# Reading mutations in a minibinder against a DUF433 protein

The target is a bacterial DUF433 domain-containing protein.

Target sequence: MDHWIDCEAVERHPEVVSGAWVFRGTRVPVAALFESLRDDASIHDFLEWFPGIERWQIDAVLEYGASISGGTPVR

Starting binder sequence: HIRLLSEEELKRFARNGVVGLFNAGPEETERLVDLGVRYVMGGDEEAFAEARRLMEPAAVANFAKILRWLRREHKRAMKQ

The predicted pose of the binder on its target:
Amino acid sequence: MDHWIDCEAVERHPEVVSGAWVFRGTRVPVAALFESLRDDASIHDFLEWFPGIERWQIDAVLEYGASISGGTPVR
Amino acid sequence: HIRLLSEEELKRFARNGVVGLFNAGPEETERLVDLGVRYVMGGDEEAFAEARRLMEPAAVANFAKILRWLRREHKRAMKQ
């Protein structure tokens, strides 16, 4: 739950999506990105759906996720 | 092109759209998800119209975009 505390691209608020980590400045859960990619949607598709999210935020989330998993940053 | 998604996977996808675009309560969220999935899986145009009536005007265009995209991808995946 607190794994994302050091990621600048995300935030959480108790009253937004039950306190889930969301992309900073939006209500869009970080999990939605990973679920979309798992479903074979592209990053371009995701950005089209949620115009409040910027590409750098997605890149930061993917790189941060890779770092806390002990792996190479995801591109 | 997305793979063929189950009903539960489609519900999760639609729920992400609702929560990401709307400040909706749990009941409204699940109603919109149900309507969205009926449209995506079955082409239920009345469900799509009802979902649009329930959405806030500022979010209608983006949620509609997600549902239309999902409908197109679901039909394509069903033909594979």
């Amino acid at each position: 739950m607190d794994h994302w505390i050091d990621c600048e691209a995300v935030e959480r608020h108790p009253e937004v999506v039950s306190g889930a980590w969301v992309f900073r400045g939006t209500r869009v859960p970080v999990a939605a990105l990973f679920e979309s990619l798992r479903d074979d949607a592209s990053i371009h598709d995701f950005l089209e759906w949620f115009p409040g999210i910027e590409r750098w935020q997605i890149d930061a989330v993917l790189e941060y996720g890779a770092s806390i998993s002990g792996g190479t940053p995801v591109r | 092109h997305i793979r063929l998604l189950s009903e539960e996977e489609l519900k999760r996808f639609a729920r992400n759209g609702v929560v990401g675009l709307f400040n909706a309560g749990p009941e409204e969220t699940e109603r919109l998800v149900d309507l969205g999935v009926r449209y995506v899986m079955g082409g239920d145009e009345e469900a799509f119209a009802e979902a649009r009536r329930l959405m806030e005007p500022a979010a209608v265009a983006n949620f509609a975009k997600i549902l239309r995209w999902l409908r197109r991808e679901h039909k394509r995946a069903m033909k594979q």

All structures and outcomes here come from computation, not experiment.

## 1. N62D

The starting binder is the current lead. Its N62, in helix 4, rests against target P51. Which is predicted to bind more strongly, N62D or the lead?

Prediction: The lead, by far. The variant has no reliable pose. Aspartate keeps asparagine's size but adds a charge, which nearby target E48 may repel.

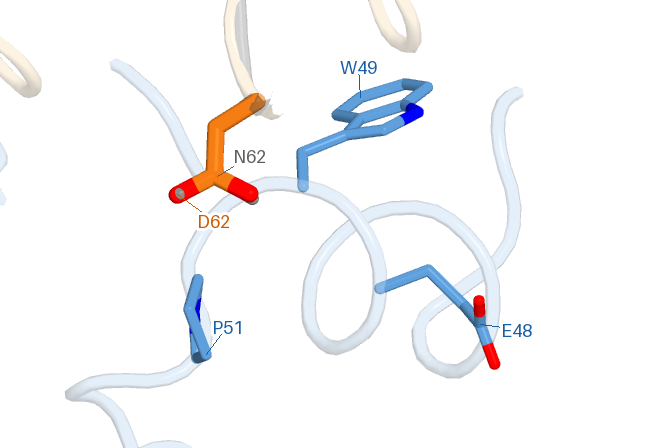
N62D, with the old side chain gray, the new one orange and target E48, W49 and P51 blue. Each close-up shows one of several predicted models, with close polar atoms joined by dashes; the discussion ignores those that don't recur across predictions.

## 2. R12L+A24S

Binder R12, in helix 1, touches target E35 near the like-charged R38; binder loop residue A24 has no steady contact. Should R12L+A24S weaken or strengthen the modelled grip?

Prediction: Weaken it greatly, leaving the pose uncertain. Losing a positive charge beside E35 may matter, but neither mutation is isolated.

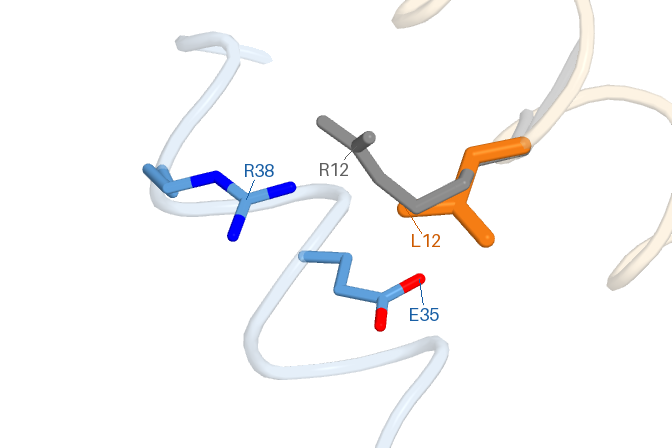
R12L beside target E35 and R38.

## 3. I2F+L21I

Binder loop residue I2 contacts target D39 and A41, while L21 in helix 1 meets target F50. Is I2F+L21I expected to bind worse than the current lead?

Prediction: Yes, far worse, with no dependable placement. Both positions stay hydrophobic, suggesting that shape matters at one or both.

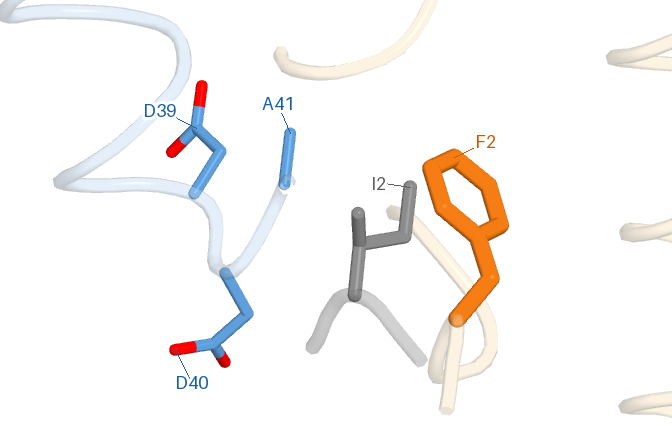
I2F with target D39, D40 and A41.

## 4. L21K

Binder L21, which leans on target F50, now changes alone. Which has the stronger computed binding, L21K or the current lead?

Prediction: The lead, by a wide margin. The new contacts are uncertain, but a charged lysine probably suits this hydrophobic spot poorly.

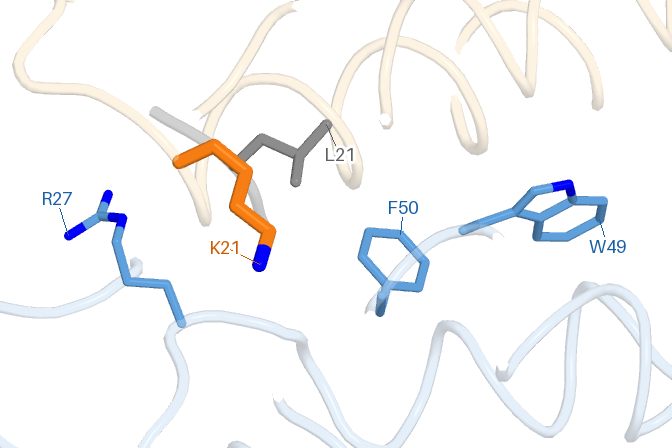
L21K near target R27, W49 and F50.

## 5. R12N

R12N puts a short, neutral amide in place of the binder arginine touching target E35. Does the predicted grip loosen or tighten?

Prediction: It loosens sharply, and no clear pose emerges. Together with design 2, this suggests that arginine's reach or charge is useful here.

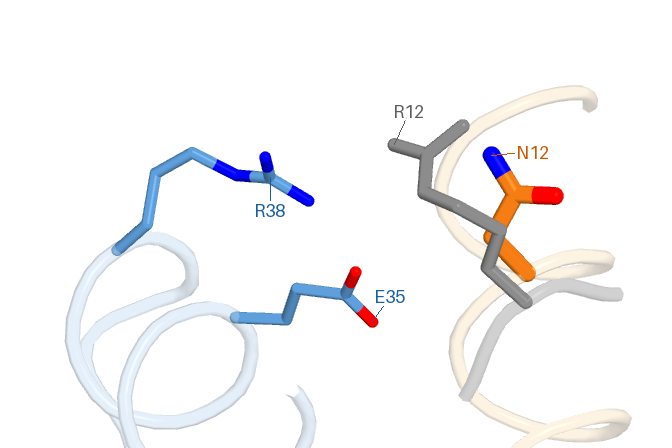
R12N with target E35 and R38.

## 6. G20W

Binder G20, in helix 1, only grazes target R27, V28 and F50. Should we expect G20W to bind worse than the current lead?

Prediction: Yes, much worse. The pose is unreliable, but glycine plausibly lets the helix approach closely, leaving no room for tryptophan.

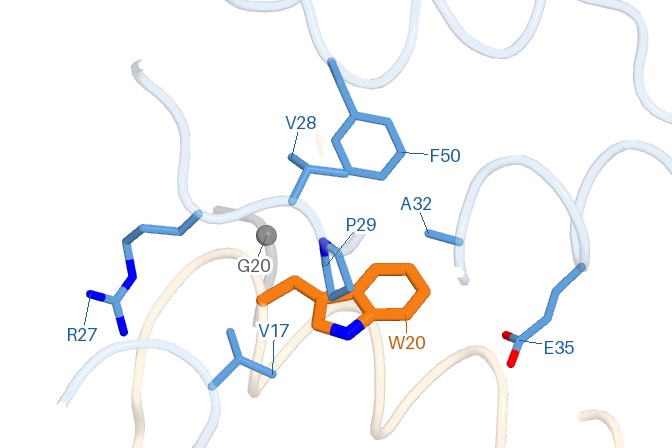
G20W among target residues including R27, V28, P29 and F50.

## 7. F13L+V19I

In binder helix 1, F13 touches target W49, while V19 meets target V17 and P29 and makes a backbone hydrogen bond to R27. How does F13L+V19I rank against the current lead?

Prediction: Far below it, without a settled pose. Either the lost aromatic ring or crowding from isoleucine's extra carbon could be responsible.

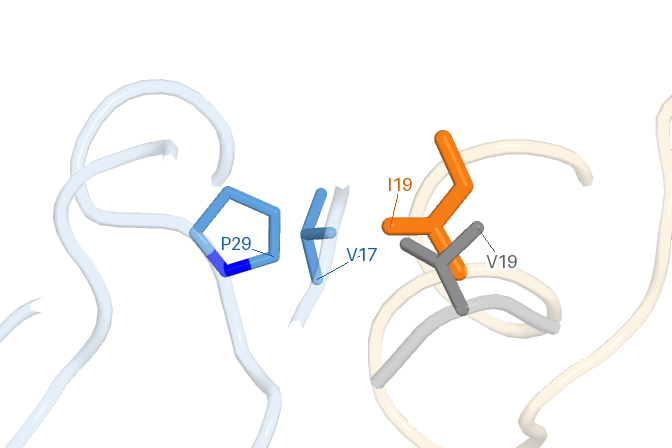
V19I beside target V17 and P29.

## 8. R3A

Binder loop residue R3 forms a salt bridge with target D39 but also lies near target R38. Does R3A weaken or strengthen the computed hold?

Prediction: It weakens it severely, and the placement becomes doubtful. The salt bridge apparently outweighs any repulsion between the arginines.

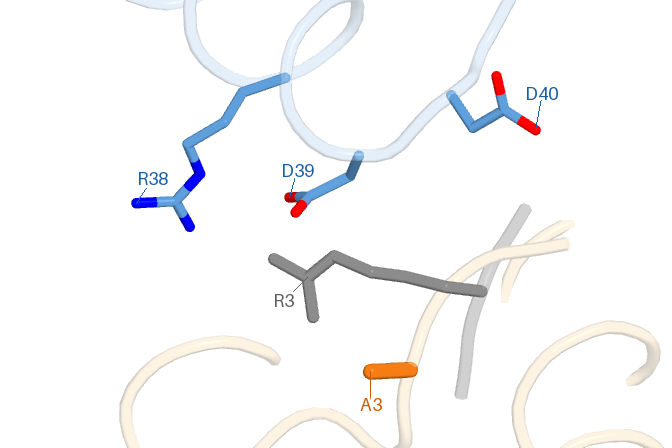
R3A with target R38, D39 and D40.

## 9. F22D

Binder F22, in the loop after helix 1, brushes target R27. Is F22D predicted to bind worse than the current lead?

Prediction: Yes, far worse. Aspartate might seem a natural partner for arginine, but there is no trustworthy pose, and the contacts do not explain the loss.

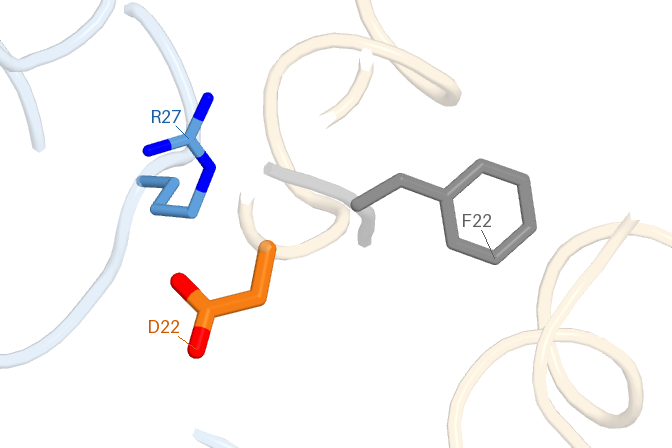
F22D beside target R27.

## 10. F22T+N62S

Binder F22 lightly contacts target R27, and binder N62 sits against target P51. Which is expected to bind more strongly, F22T+N62S or the current lead?

Prediction: The variant appears far stronger and becomes the current lead. T22 makes a backbone hydrogen bond to R27, while S62 only skims target E48, W49 and P51. Binder F13 gains target S36, and binder E9 no longer sits near the like-charged target D39. Binder I2 and W69 lose target A41 and D45, respectively. The new bond may anchor the loop, though neither mutation can be credited alone.

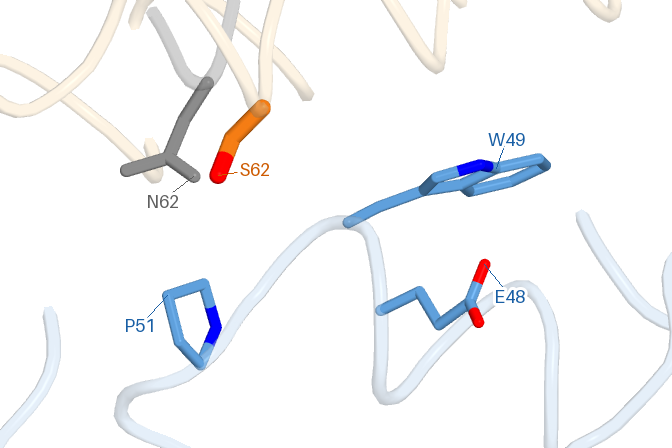
N62S with target E48, W49 and P51.

## 11. N16T+L21F

In helix 1, binder N16 touches target A32 and hydrogen bonds to E35; binder L21 meets target F50. Should N16T+L21F loosen or tighten the modelled grip?

Prediction: Loosen it greatly, with no convincing pose. Threonine, branched near the backbone, may suit the helix poorly, or phenylalanine may crowd F50.

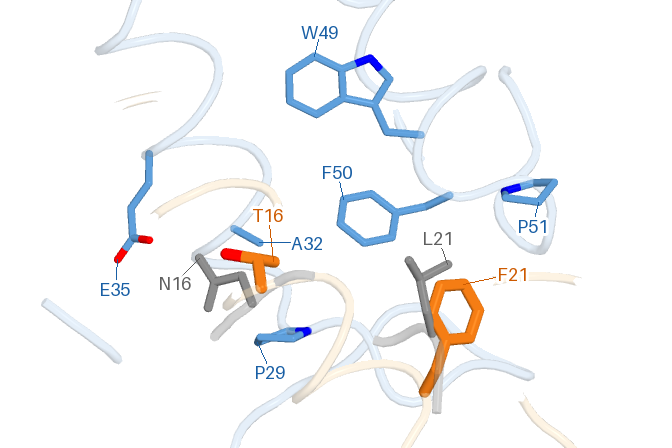
N16T+L21F amid target residues including A32, E35 and F50.

## 12. T22S+I66V

Binder T22 has its backbone bond to target R27, and I66 in helix 4 lies against target W49 and F50. Is T22S+I66V expected to bind worse than the current lead?

Prediction: Yes, much worse, and its pose is uncertain. Each side chain loses just one carbon, which might relax the loop or leave a gap beside the aromatic rings.

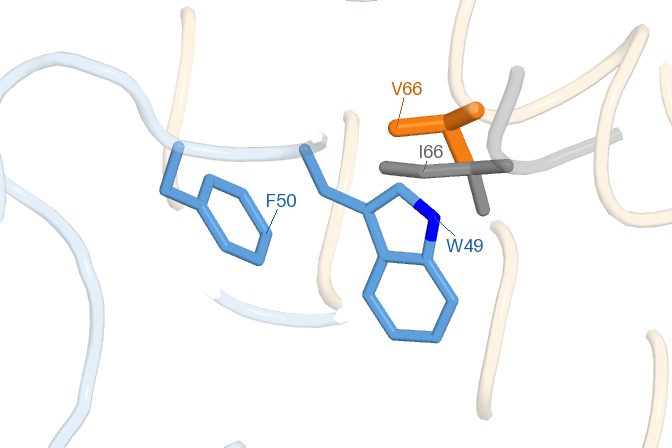
I66V beside target W49 and F50.

## 13. N16I

Binder N16, with its contact to target A32 and hydrogen bond to E35, now changes alone. Which has the stronger predicted binding, N16I or the current lead?

Prediction: The lead, by far. I16 touches A32 and E35 but loses the hydrogen bond, and binder R12 stops packing against E35. Isoleucine seems to add too little contact to compensate.

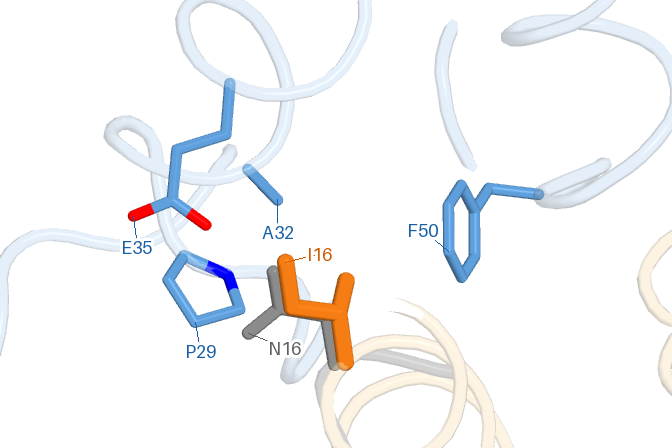
N16I with target P29, A32, E35 and F50.

## 14. G20L+S62R

Binder G20 grazes target R27, V28 and F50, and binder S62 skims target E48, W49 and P51. Does G20L+S62R weaken or strengthen the computed grip?

Prediction: It weakens it sharply, leaving no reliable pose. Crowding at position 20 would agree with design 6, though the arginine may contribute.

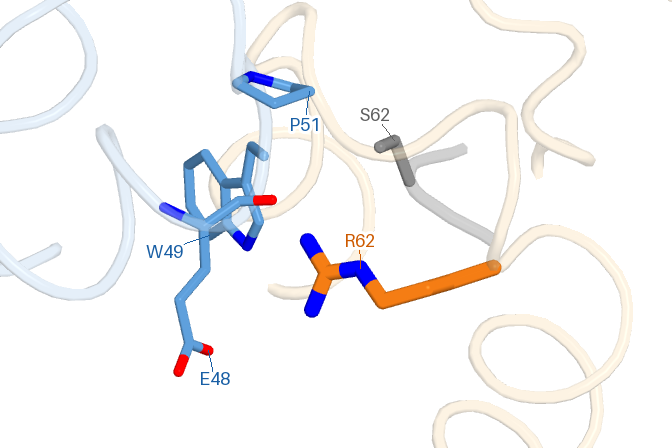
S62R near target E48, W49 and P51.

## 15. N16F+S62N

Binder N16 engages target A32 and E35, while binder S62 has only glancing contacts around target P51. Should we expect N16F+S62N to bind worse than the current lead?

Prediction: No, it should bind better, and it becomes the current lead. F16 spreads across target P29, A31, A32 and E35, and the restored N62 rests against target W49 and P51. Binder E9 gains a salt bridge to target R38, while binder R12 loses its packing against E35. Unlike isoleucine, the broad ring may cover enough surface to repay the lost hydrogen bond, but its effect is not isolated.

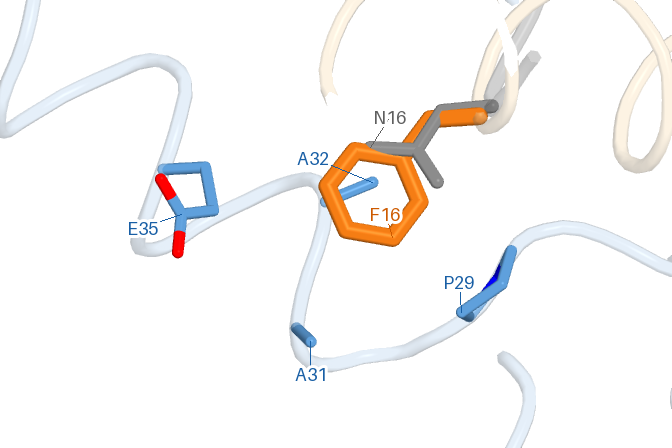
N16F with target P29, A31, A32 and E35.

## 16. F13H

Binder F13 now contacts target S36, D39 and W49. Which is modelled to bind more strongly, F13H or the current lead?

Prediction: The variant appears stronger and takes over as the current lead. H13 lies against target E35 and D39 and hydrogen bonds to D39, while binder W69 loses contact with target D40. Histidine keeps a flat ring and adds a hydrogen bond donor, which probably suits this acidic patch.

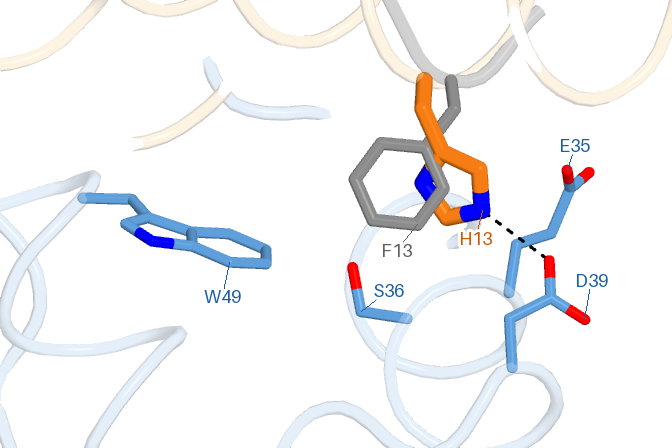
F13H among target E35, S36, D39 and W49.

## 17. R12K+N62L

Binder R12 forms a salt bridge with target E35, and binder N62 meets target W49 and P51. Does R12K+N62L loosen or tighten the predicted grip?

Prediction: It loosens it greatly. Yet K12 keeps the salt bridge and packs against E35, and L62 still touches W49 and P51, so the contacts do not explain the drop.

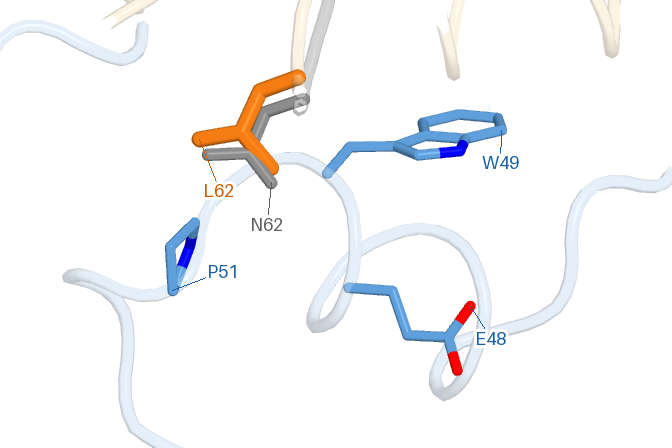
N62L beside target E48, W49 and P51.

## What this target wants from a binder

The best overall is design 16, predicted to bind far better than the start. It carries F13H+N16F+F22T, with position 62 back at asparagine.

Final binder sequence: HIRLLSEEELKRHARFGVVGLTNAGPEETERLVDLGVRYVMGGDEEAFAEARRLMEPAAVANFAKILRWLRREHKRAMKQ

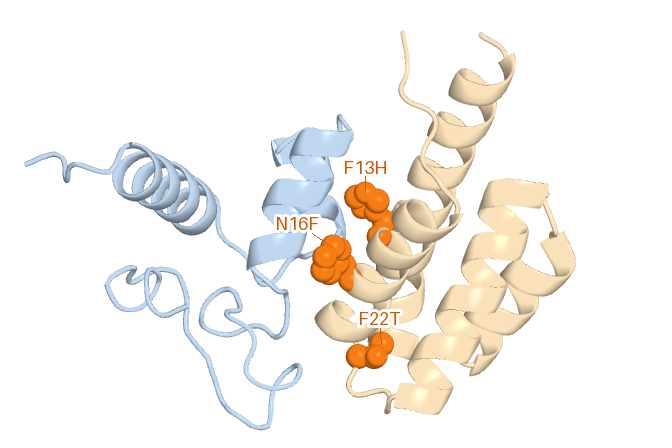
The whole final complex, with the target pale blue, the binder pale orange and side chains that differ from the start as orange spheres.

The predictions favor positive or hydrogen-bonding partners for the target's acidic helix: binder R3 and H13 at target D39, and binder R12 at target E35. They also favor closely fitted hydrophobic groups, with binder F16 across target P29, A31 and A32, binder V19 at target V17 and P29, and binder L21, I66 and W69 around target W49 and F50. Binder V19, T22 and N23 hydrogen bond to target R27, and a small, neutral polar residue at binder position 62 appears to suit target P51. Several of these preferences rest on paired mutations, and N23 and W69 are never varied.

The predictions argue against bulk at binder position 20, lysine at 21, aspartate at 22 or 62, isoleucine at 16, and removing the arginine at 3 or 12. Even conservative pairs of mutations fare poorly, so side-chain shape seems to matter alongside chemical class.